Q: A leucine on a target helix, ringed by nanobody side chains, marks this site. The target is a toxin from Cytophagales, possibly just one domain of it: MVLYQLSPAAEEDLIAIWLYLAENASEQVADNIIDELSDACQHLAQNPLTGRNRNELRKDLRSFPVSSYLIFYDIIALNHIVVRRVLHQRRDVNTILEG

The starting nanobody is: QVQLQESGGGLVQAGGSLRLSCAASGRLSSGVVMGWYRQAPGKERELVATINPDGDTLYADSVRGRFTIARDNAKNTVYLQMNSLNPEDTAVYYCNANSYGYKNGEYKDYWGQGTQVTVSS

Structure prediction before any mutation:
């Protein structure tokens, strides 16, 4: 049973990641990266303390790196997370998360 | 190669206490999350409590306030102090250690053999 949810912003982030990679690399690369991100989200739902606490960005927010991306998520309950954003690690996450 | 060995299970009267221990043989990497799961007959295995290297903890609602998870990094050991036990806590308790290799996607998941806890009324 999958116990993670994607916020609307995280869904848009994943779509944008796929489109960028499909255009600039290949559909195969795009699919592989989305699969990696999805596998990581599943792991985080089952093991929510895996990600680093990011209180400096937002209270109780956690992050976990996958490839060139950071998965930002909240723990809602045991085995239940909400993925808030999936952002490239070179972006200014402080500015993006304030919006 | 990591192996996990649980101990401390047994038969206890309702309202009593038990302390479970889980010792890891071999070397655990620094990012490993450890925890306790339990499985009662005819039910799915469920997470009871988990702890990360920084000491952050999470508990199932059914055990909050009664169970405490703790970690002794020097001994590679995790403990579960179980107080105010009731018959609903009867299950095989399993120790777990896991990590996710974010560079290579490699998931490492180690389970102990389990220790029986039986709470009589």
């Amino acid at each position: 049973m999958v116990l993670y949810q994607l916020s609307p912003a995280a869904e848009e982030d994943l779509i944008a990641i796929w489109l960028y990679l499909a255009e600039n690399a290949s559909e195969q690369v795009a699919d592989n990266i989305i699969d990696e991100l999805s596998d990581a989200c599943q792991h985080l739902a089952q093991n929510p303390l895996t990600g680093r606490n990011r209180n400096e960005l937002r209270k109780d927010l956690r992050s976990f790196p996958v490839s060139s991306y950071l998965i930002f998520y909240d723990i809602i309950a045991l085995n239940h997370i909400v993925v808030r954003r999936v952002l490239h690690q070179r972006r200014d996450v402080n500015t993006i998360l304030e919006g | 190669q990591v192996q996990l060995q649980e101990s401390g299970g047994g038969l206890v009267q309702a309202g009593g206490s038990l302390r479970l221990s889980c010792a890891a043989s071999g070397r655990l990497s620094s990012g490993v999350v450890m925890g306790w799961y339990r499985q009662a007959p005819g039910k799915e295995r469920e997470l009871v409590a988990t702890i990360n290297p920084d000491g952050d903890t999470l508990y199932a609602d059914s055990v909050r306030g009664r169970f405490t998870i703790a970690r002794d990094n020097a001994k590679n050991t995790v403990y579960l102090q179980m107080n105010s036990l009731n018959p609903e806590d009867t299950a095989v308790y399993y120790c777990n250690a896991n990590s996710y290799g974010y560079k290579n996607g490699e998931y490492k998941d180690y389970w102990g053999q389990g220790t029986q806890v039986t709470v009589s009324s």

How do they meet?

A: Nothing here has been made or tested; structures and binding effects are all predictions. Numbering runs sequentially along each chain, not by an antibody scheme. The nanobody's CDR2 surrounds that leucine, Leu49, while CDR3 lies against the target's His43, Asn47 and Phe64. Each trial makes swaps in the parent sequence, the best nanobody so far.

Q: Where does the first trial, N98R, S99N and Y102K, stand against the parent sequence?

A: Behind it in predicted binding, with no reliable pose. In the parent's CDR3, Asn98 hydrogen-bonds to the target's Asn47, Ser99 grazes its His43, and Tyr102 rests on its Phe64 and Pro65. Long, charged replacements may suit these uncharged partners poorly.

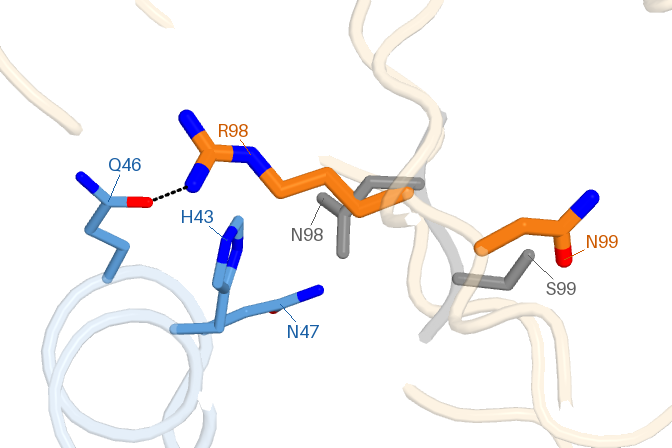
N98R and S99N near His43, Gln46 and Asn47, with old side chains gray, new ones orange and target residues blue. These views use one predicted model apiece and draw its polar contacts as dashes; only those that persist from model to model count as bonds in the text.

Q: Are I51A, N52D and Y100N likely to reinforce the interaction?

A: No, they are predicted to undermine it, and the pose is uncertain. The parent's Ile51 only brushes the target's Leu49, but Asn52 hydrogen-bonds to that leucine's backbone, and aspartate cannot donate such a bond. Y100N also removes a ring from the target's Ala40, His43 and Phe64.

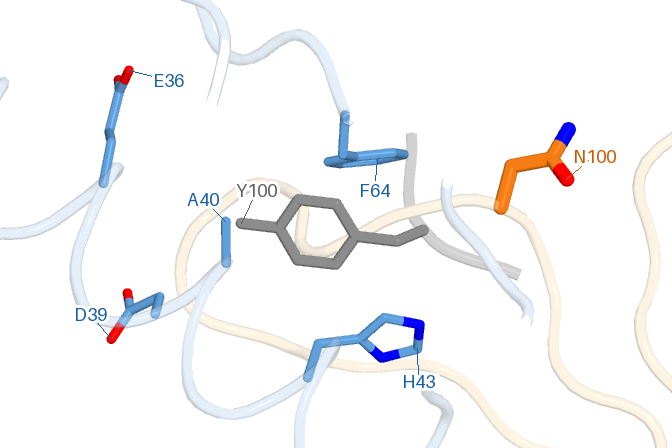
Y100N, overlaid on the parent's pose, near the target's Ala40, His43 and Phe64.

Q: Are V33A, Y100N and Y107R enhancing, neutral or detrimental?

A: Strongly detrimental to predicted affinity, with no dependable pose. CDR1's Val33 lightly touches the target's Leu49 and Thr50, while both tyrosines lean on its His43. Losing both rings probably strips too much packing from that helix.

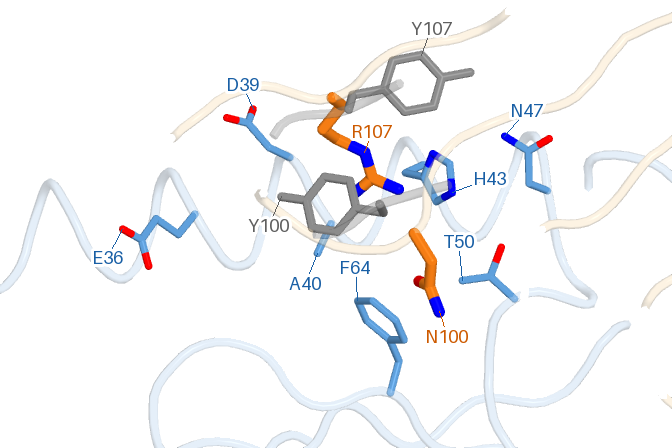
Y100N and Y107R, overlaid on the parent's pose, near the target's Ala40, His43 and Phe64.

Q: Do G31N and Y107W bring stronger binding?

A: Yes, stronger binding is predicted, and this becomes the parent sequence. Tyr107 packs against the target's His43; tryptophan's broader ring also reaches its Thr50 and Phe64. That plausibly explains the gain, since position 31 makes no lasting contact either way, though neither swap is tried alone.

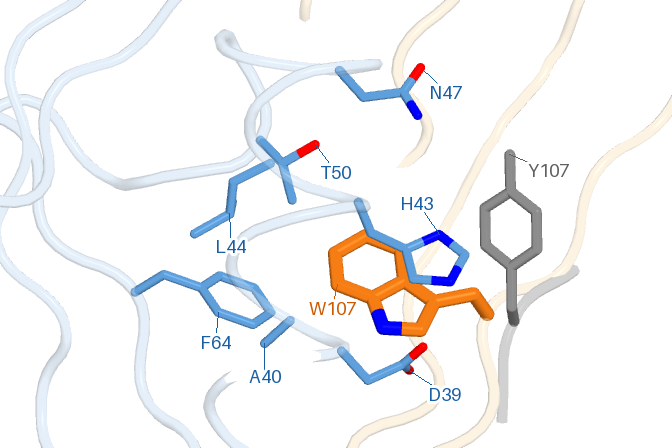
Y107W among the target's His43, Thr50 and Phe64.

Q: Is complex formation favored or disfavored by V33T and L58W?

A: Heavily disfavored in the prediction, which settles on no pose. Val33 now sits against the target's Leu49 and Thr50, and CDR2's Leu58 fits among its Pro48, Leu49, Ile75 and Leu78. Threonine adds polarity to a greasy contact, and tryptophan may be too bulky.

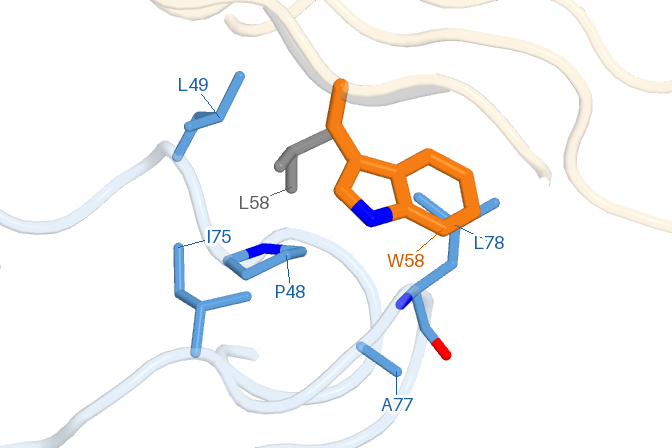
L58W, overlaid on the parent's pose, near the target's Pro48, Leu49, Ile75 and Leu78.

Q: Assume I51N and Y100H are introduced. Is binding predicted to drop?

A: Yes, it is. Position 51 still skims the target's Leu49, and His100 keeps tyrosine's contact with its Phe64, but neighboring Tyr102 loses that phenylalanine. The smaller ring may support the loop less well.

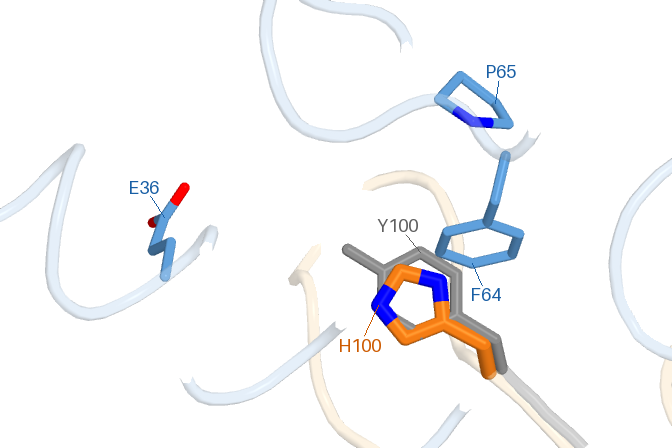
Y100H near the target's Glu36, Phe64 and Pro65.

Q: Where do N98H and W107I leave the design?

A: Behind the parent sequence, by prediction. His98 keeps the hydrogen bond to the target's Asn47 and adds packing on its His43. Ile107, however, holds none of tryptophan's contacts, so the missing ring is the likelier cause.

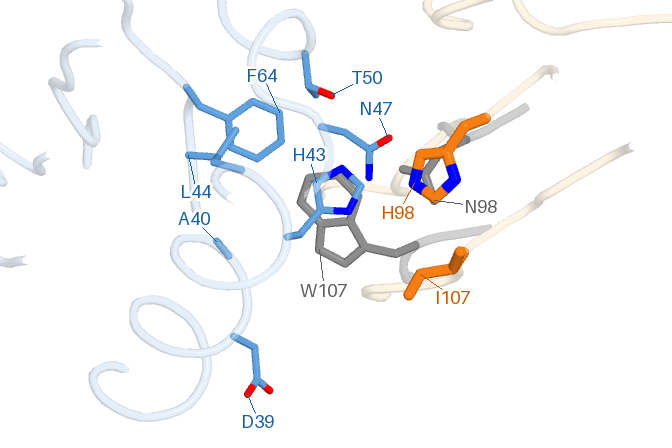
W107I and N98H near the target's His43, Asn47, Thr50 and Phe64.

Q: Are I51A, L58Q and Y100N likely to strengthen the interaction?

A: No, the prediction is weaker binding. Positions 51 and 100 keep their partners, but Gln58 retains only the target's Leu49 and Leu78, giving up Pro48 and Ile75. A polar amide seems a poor match for this hydrophobic patch.

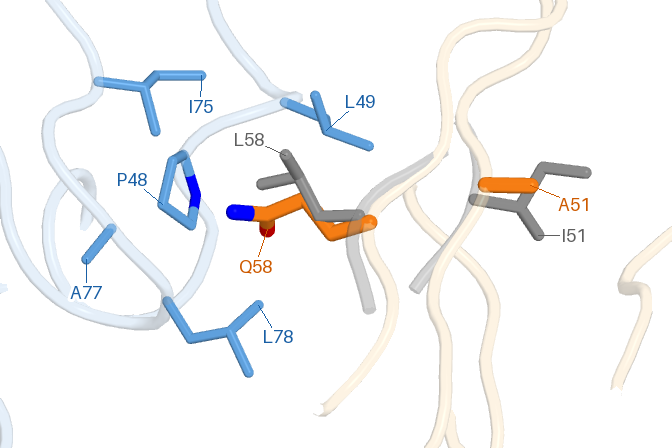
L58Q and I51A near the target's Pro48, Leu49, Ile75 and Leu78.

Q: How would you classify P53S, G101N and G105N?

A: About neutral for predicted affinity, so the parent sequence stays. None of the original residues steadily touches the target, and afterwards only Asn105 grazes its Glu36.

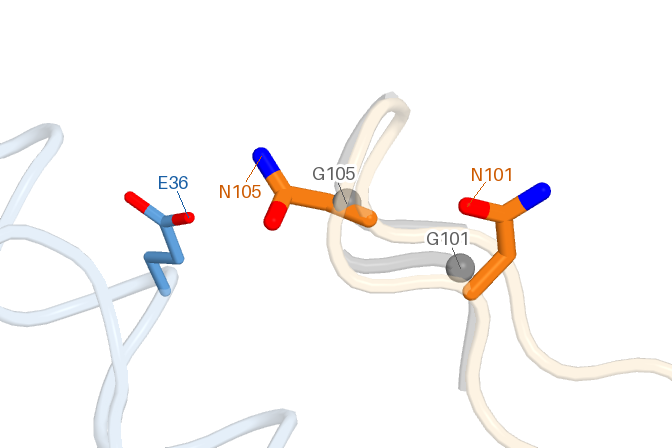
G105N and G101N, with the target's Glu36.

Q: Do Y102F, N104S and G105K tighten binding?

A: Yes, tighter binding is predicted, and all three enter the parent sequence. Phe102 keeps tyrosine's packing on the target's Phe64 and Pro65, and position 104 stays clear of the interface. Lys105 forms a salt bridge with the target's Glu36, where glycine offered nothing. That pairing is a plausible source of the gain, though it is not isolated.

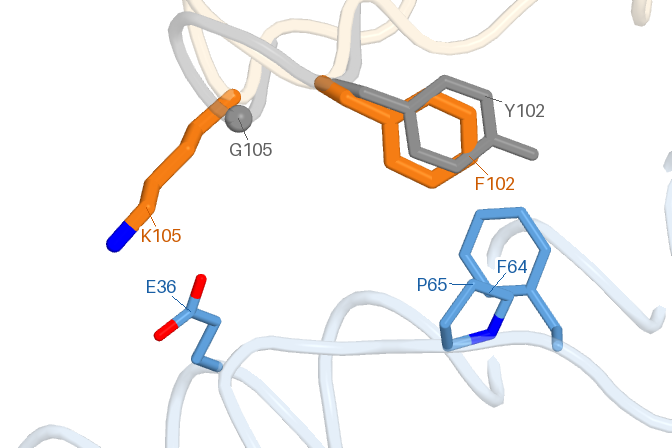
Y102F and G105K with the target's Glu36, Phe64 and Pro65.

Q: Do V33I and F102L favor the complex?

A: They are predicted to disfavor it. Ile33 preserves valine's contacts with the target's Leu49 and Thr50, but Leu102 leaves its Phe64 and hardly reaches Pro65. A flat ring apparently covers that surface better.

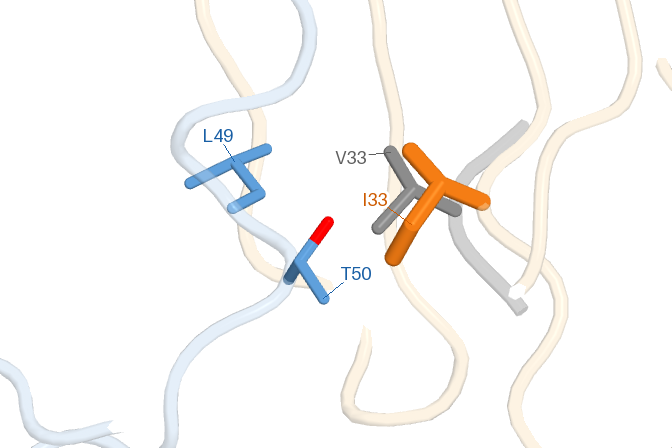
V33I beside the target's Leu49 and Thr50.

Q: With L58Y, F102A and K105R, is binding predicted to drop?

A: Yes, sharply, and no trustworthy pose emerges. Arginine keeps the charge that pairs with the target's Glu36, so suspicion falls more on tyrosine crowding Leu58's niche and alanine removing the ring from the target's Phe64 and Pro65.

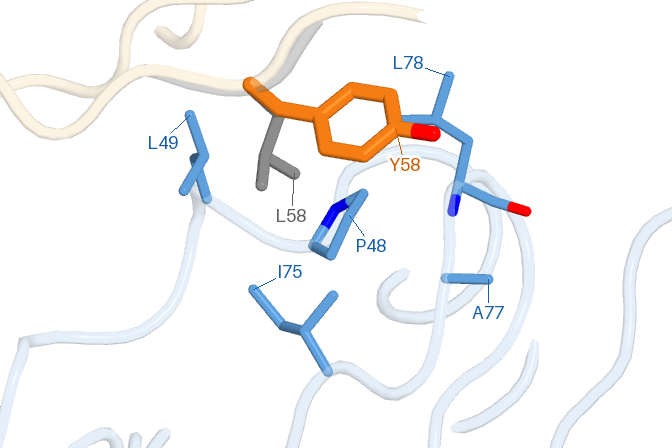
L58Y, overlaid on the parent's pose, near the target's Leu49, Ile75 and Leu78.

Q: Where does the variant with T50I and Y100H stand?

A: Far behind in predicted binding. The nanobody's Ile50 adds the target's Pro48 to its existing Leu49 contact, and His100 touches the target's Thr50 as well as Phe64. Yet Phe102 loses Phe64, and the Lys105 salt bridge disappears. Both trials with His100 pull position 102 off Phe64, suggesting that histidine unsettles CDR3.

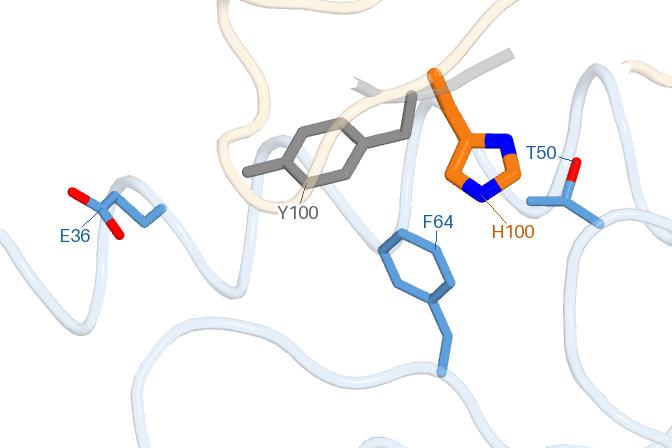
Y100H near the target's Glu36, Thr50 and Phe64.

Q: Are N52K, D56Y and K105Y likely to reinforce the interaction?

A: No, they are predicted to undermine it badly, leaving the pose unresolved. They replace Asn52, which bonds to the target's Leu49 backbone, and Asp56 and Lys105, which form salt bridges with its Arg62 and Glu36. Tyrosine supplies neither charge, and Lys52 may be repelled by that arginine.

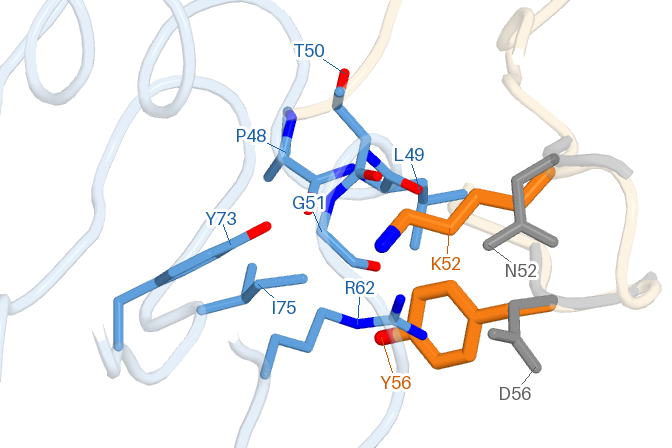
N52K and D56Y, overlaid on the parent's pose, near the target's Leu49 and Arg62.

Q: Are N52Q, Y59A and N98W enhancing, neutral or detrimental?

A: Very detrimental, as predicted, with no reliable pose. Tyr59 only grazes the target's Leu78, whereas the asparagines hydrogen-bond to its Leu49 and Asn47. Longer or bulkier side chains may be unable to reproduce that geometry.

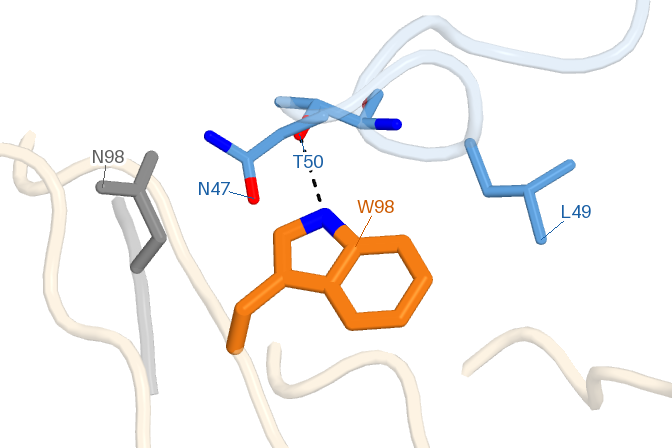
N98W near the target's Asn47, Leu49 and Thr50.

Q: Do L58V and Y59A bring stronger binding?

A: No, predicted binding weakens. Val58 reaches only the target's Leu49, losing Ile75 and Leu78, and Ala59 drops a faint Leu78 contact. The nanobody's Thr50 also slips off Leu49. Valine looks too short to span the patch.

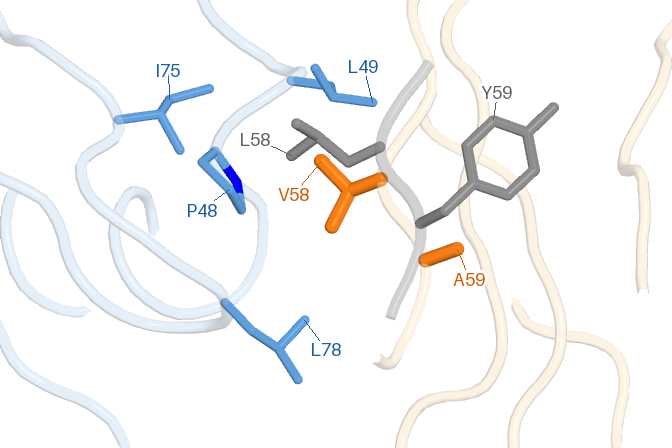
L58V and Y59A near the target's Leu49, Ile75 and Leu78.

Q: Is complex formation favored by N31T and W107N?

A: It is predicted to be disfavored. Position 31 has no steady partner before or after. Trp107 covers the target's Ala40, His43, Thr50 and Phe64, whereas asparagine merely brushes His43. Tyr100 picks up that histidine, but Asn98 loses its hydrogen bond, so the large ring may also steady its neighbors.

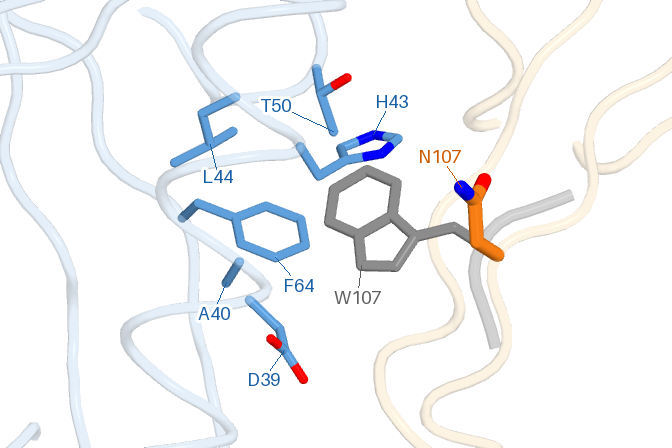
W107N near the target's Ala40, His43, Thr50 and Phe64.

Q: Assume V32S and P53T are introduced. Is binding predicted to drop?

A: No, it is predicted to rise, and both join the parent sequence. Neither position steadily touches the target before or after, and the nanobody's Thr50 loses its packing on the target's Leu49. The contacts do not explain this gain.

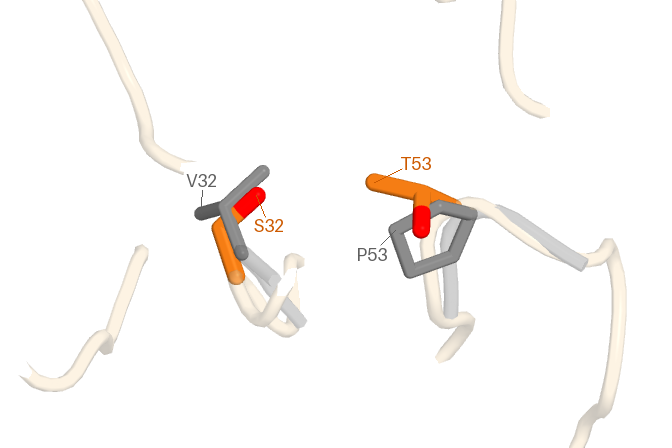
V32S and P53T, with no target residue close enough to draw.

Q: Where do T57I, L58V and Y59W leave the design?

A: Behind the parent sequence in predicted binding. Positions 57 and 59 remain marginal, while Val58 gives up the target's Pro48 and Leu78. Asp56 stops packing on the target's Leu49, although Trp107 gains its Leu44. Valine again seems to underfill the patch.

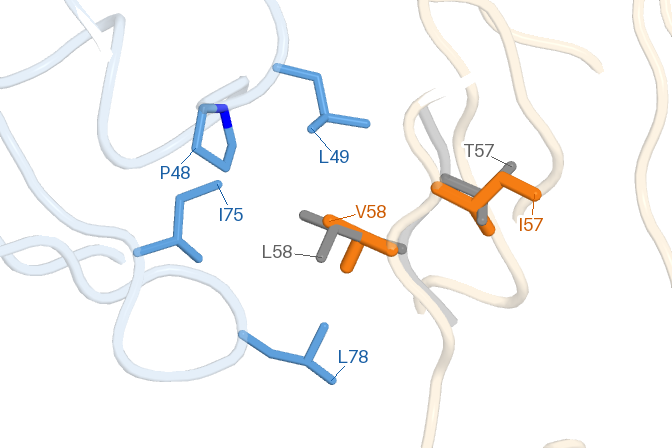
L58V and T57I near the target's Pro48, Leu49 and Leu78.

Q: Which design is best overall?

A: The one carrying G31N, V32S, P53T, Y102F, N104S, G105K and Y107W. It is predicted to bind far better than the start, with a confidently modelled interface in which Asn31 now touches the target's Thr50. Its sequence is: QVQLQESGGGLVQAGGSLRLSCAASGRLSSNSVMGWYRQAPGKERELVATINTDGDTLYADSVRGRFTIARDNAKNTVYLQMNSLNPEDTAVYYCNANSYGFKSKEWKDYWGQGTQVTVSS

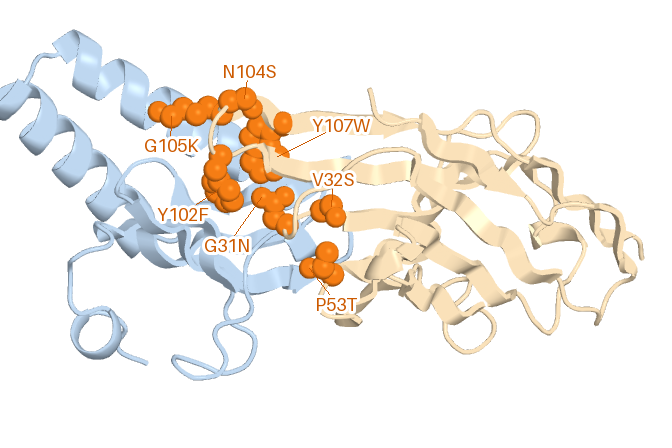
The final complex, with the target pale blue, the nanobody pale orange and side chains that differ from the start as orange spheres.

Q: What does this target want from a binder?

A: The predictions favor close hydrophobic packing around the target's Leu49, from the nanobody's Val33 and Leu58, with framework Leu47 against the target's Leu78. They favor aromatic rings around the target's Phe64: tyrosine at 100, phenylalanine or tyrosine at 102, and tryptophan at 107, which also covers its His43. The polar anchors are Asn52 and Asn98, hydrogen-bonding to the target's Leu49 backbone and Asn47, and Asp56 and Lys105, pairing with its Arg62 and Glu36.

Since the swaps come in groups, individual effects remain inferences. Still, the predictions argue against bulkier, shorter or polar residues at 58, histidine or asparagine at 100, non-aromatic residues at 102 or 107, and replacing Asn52.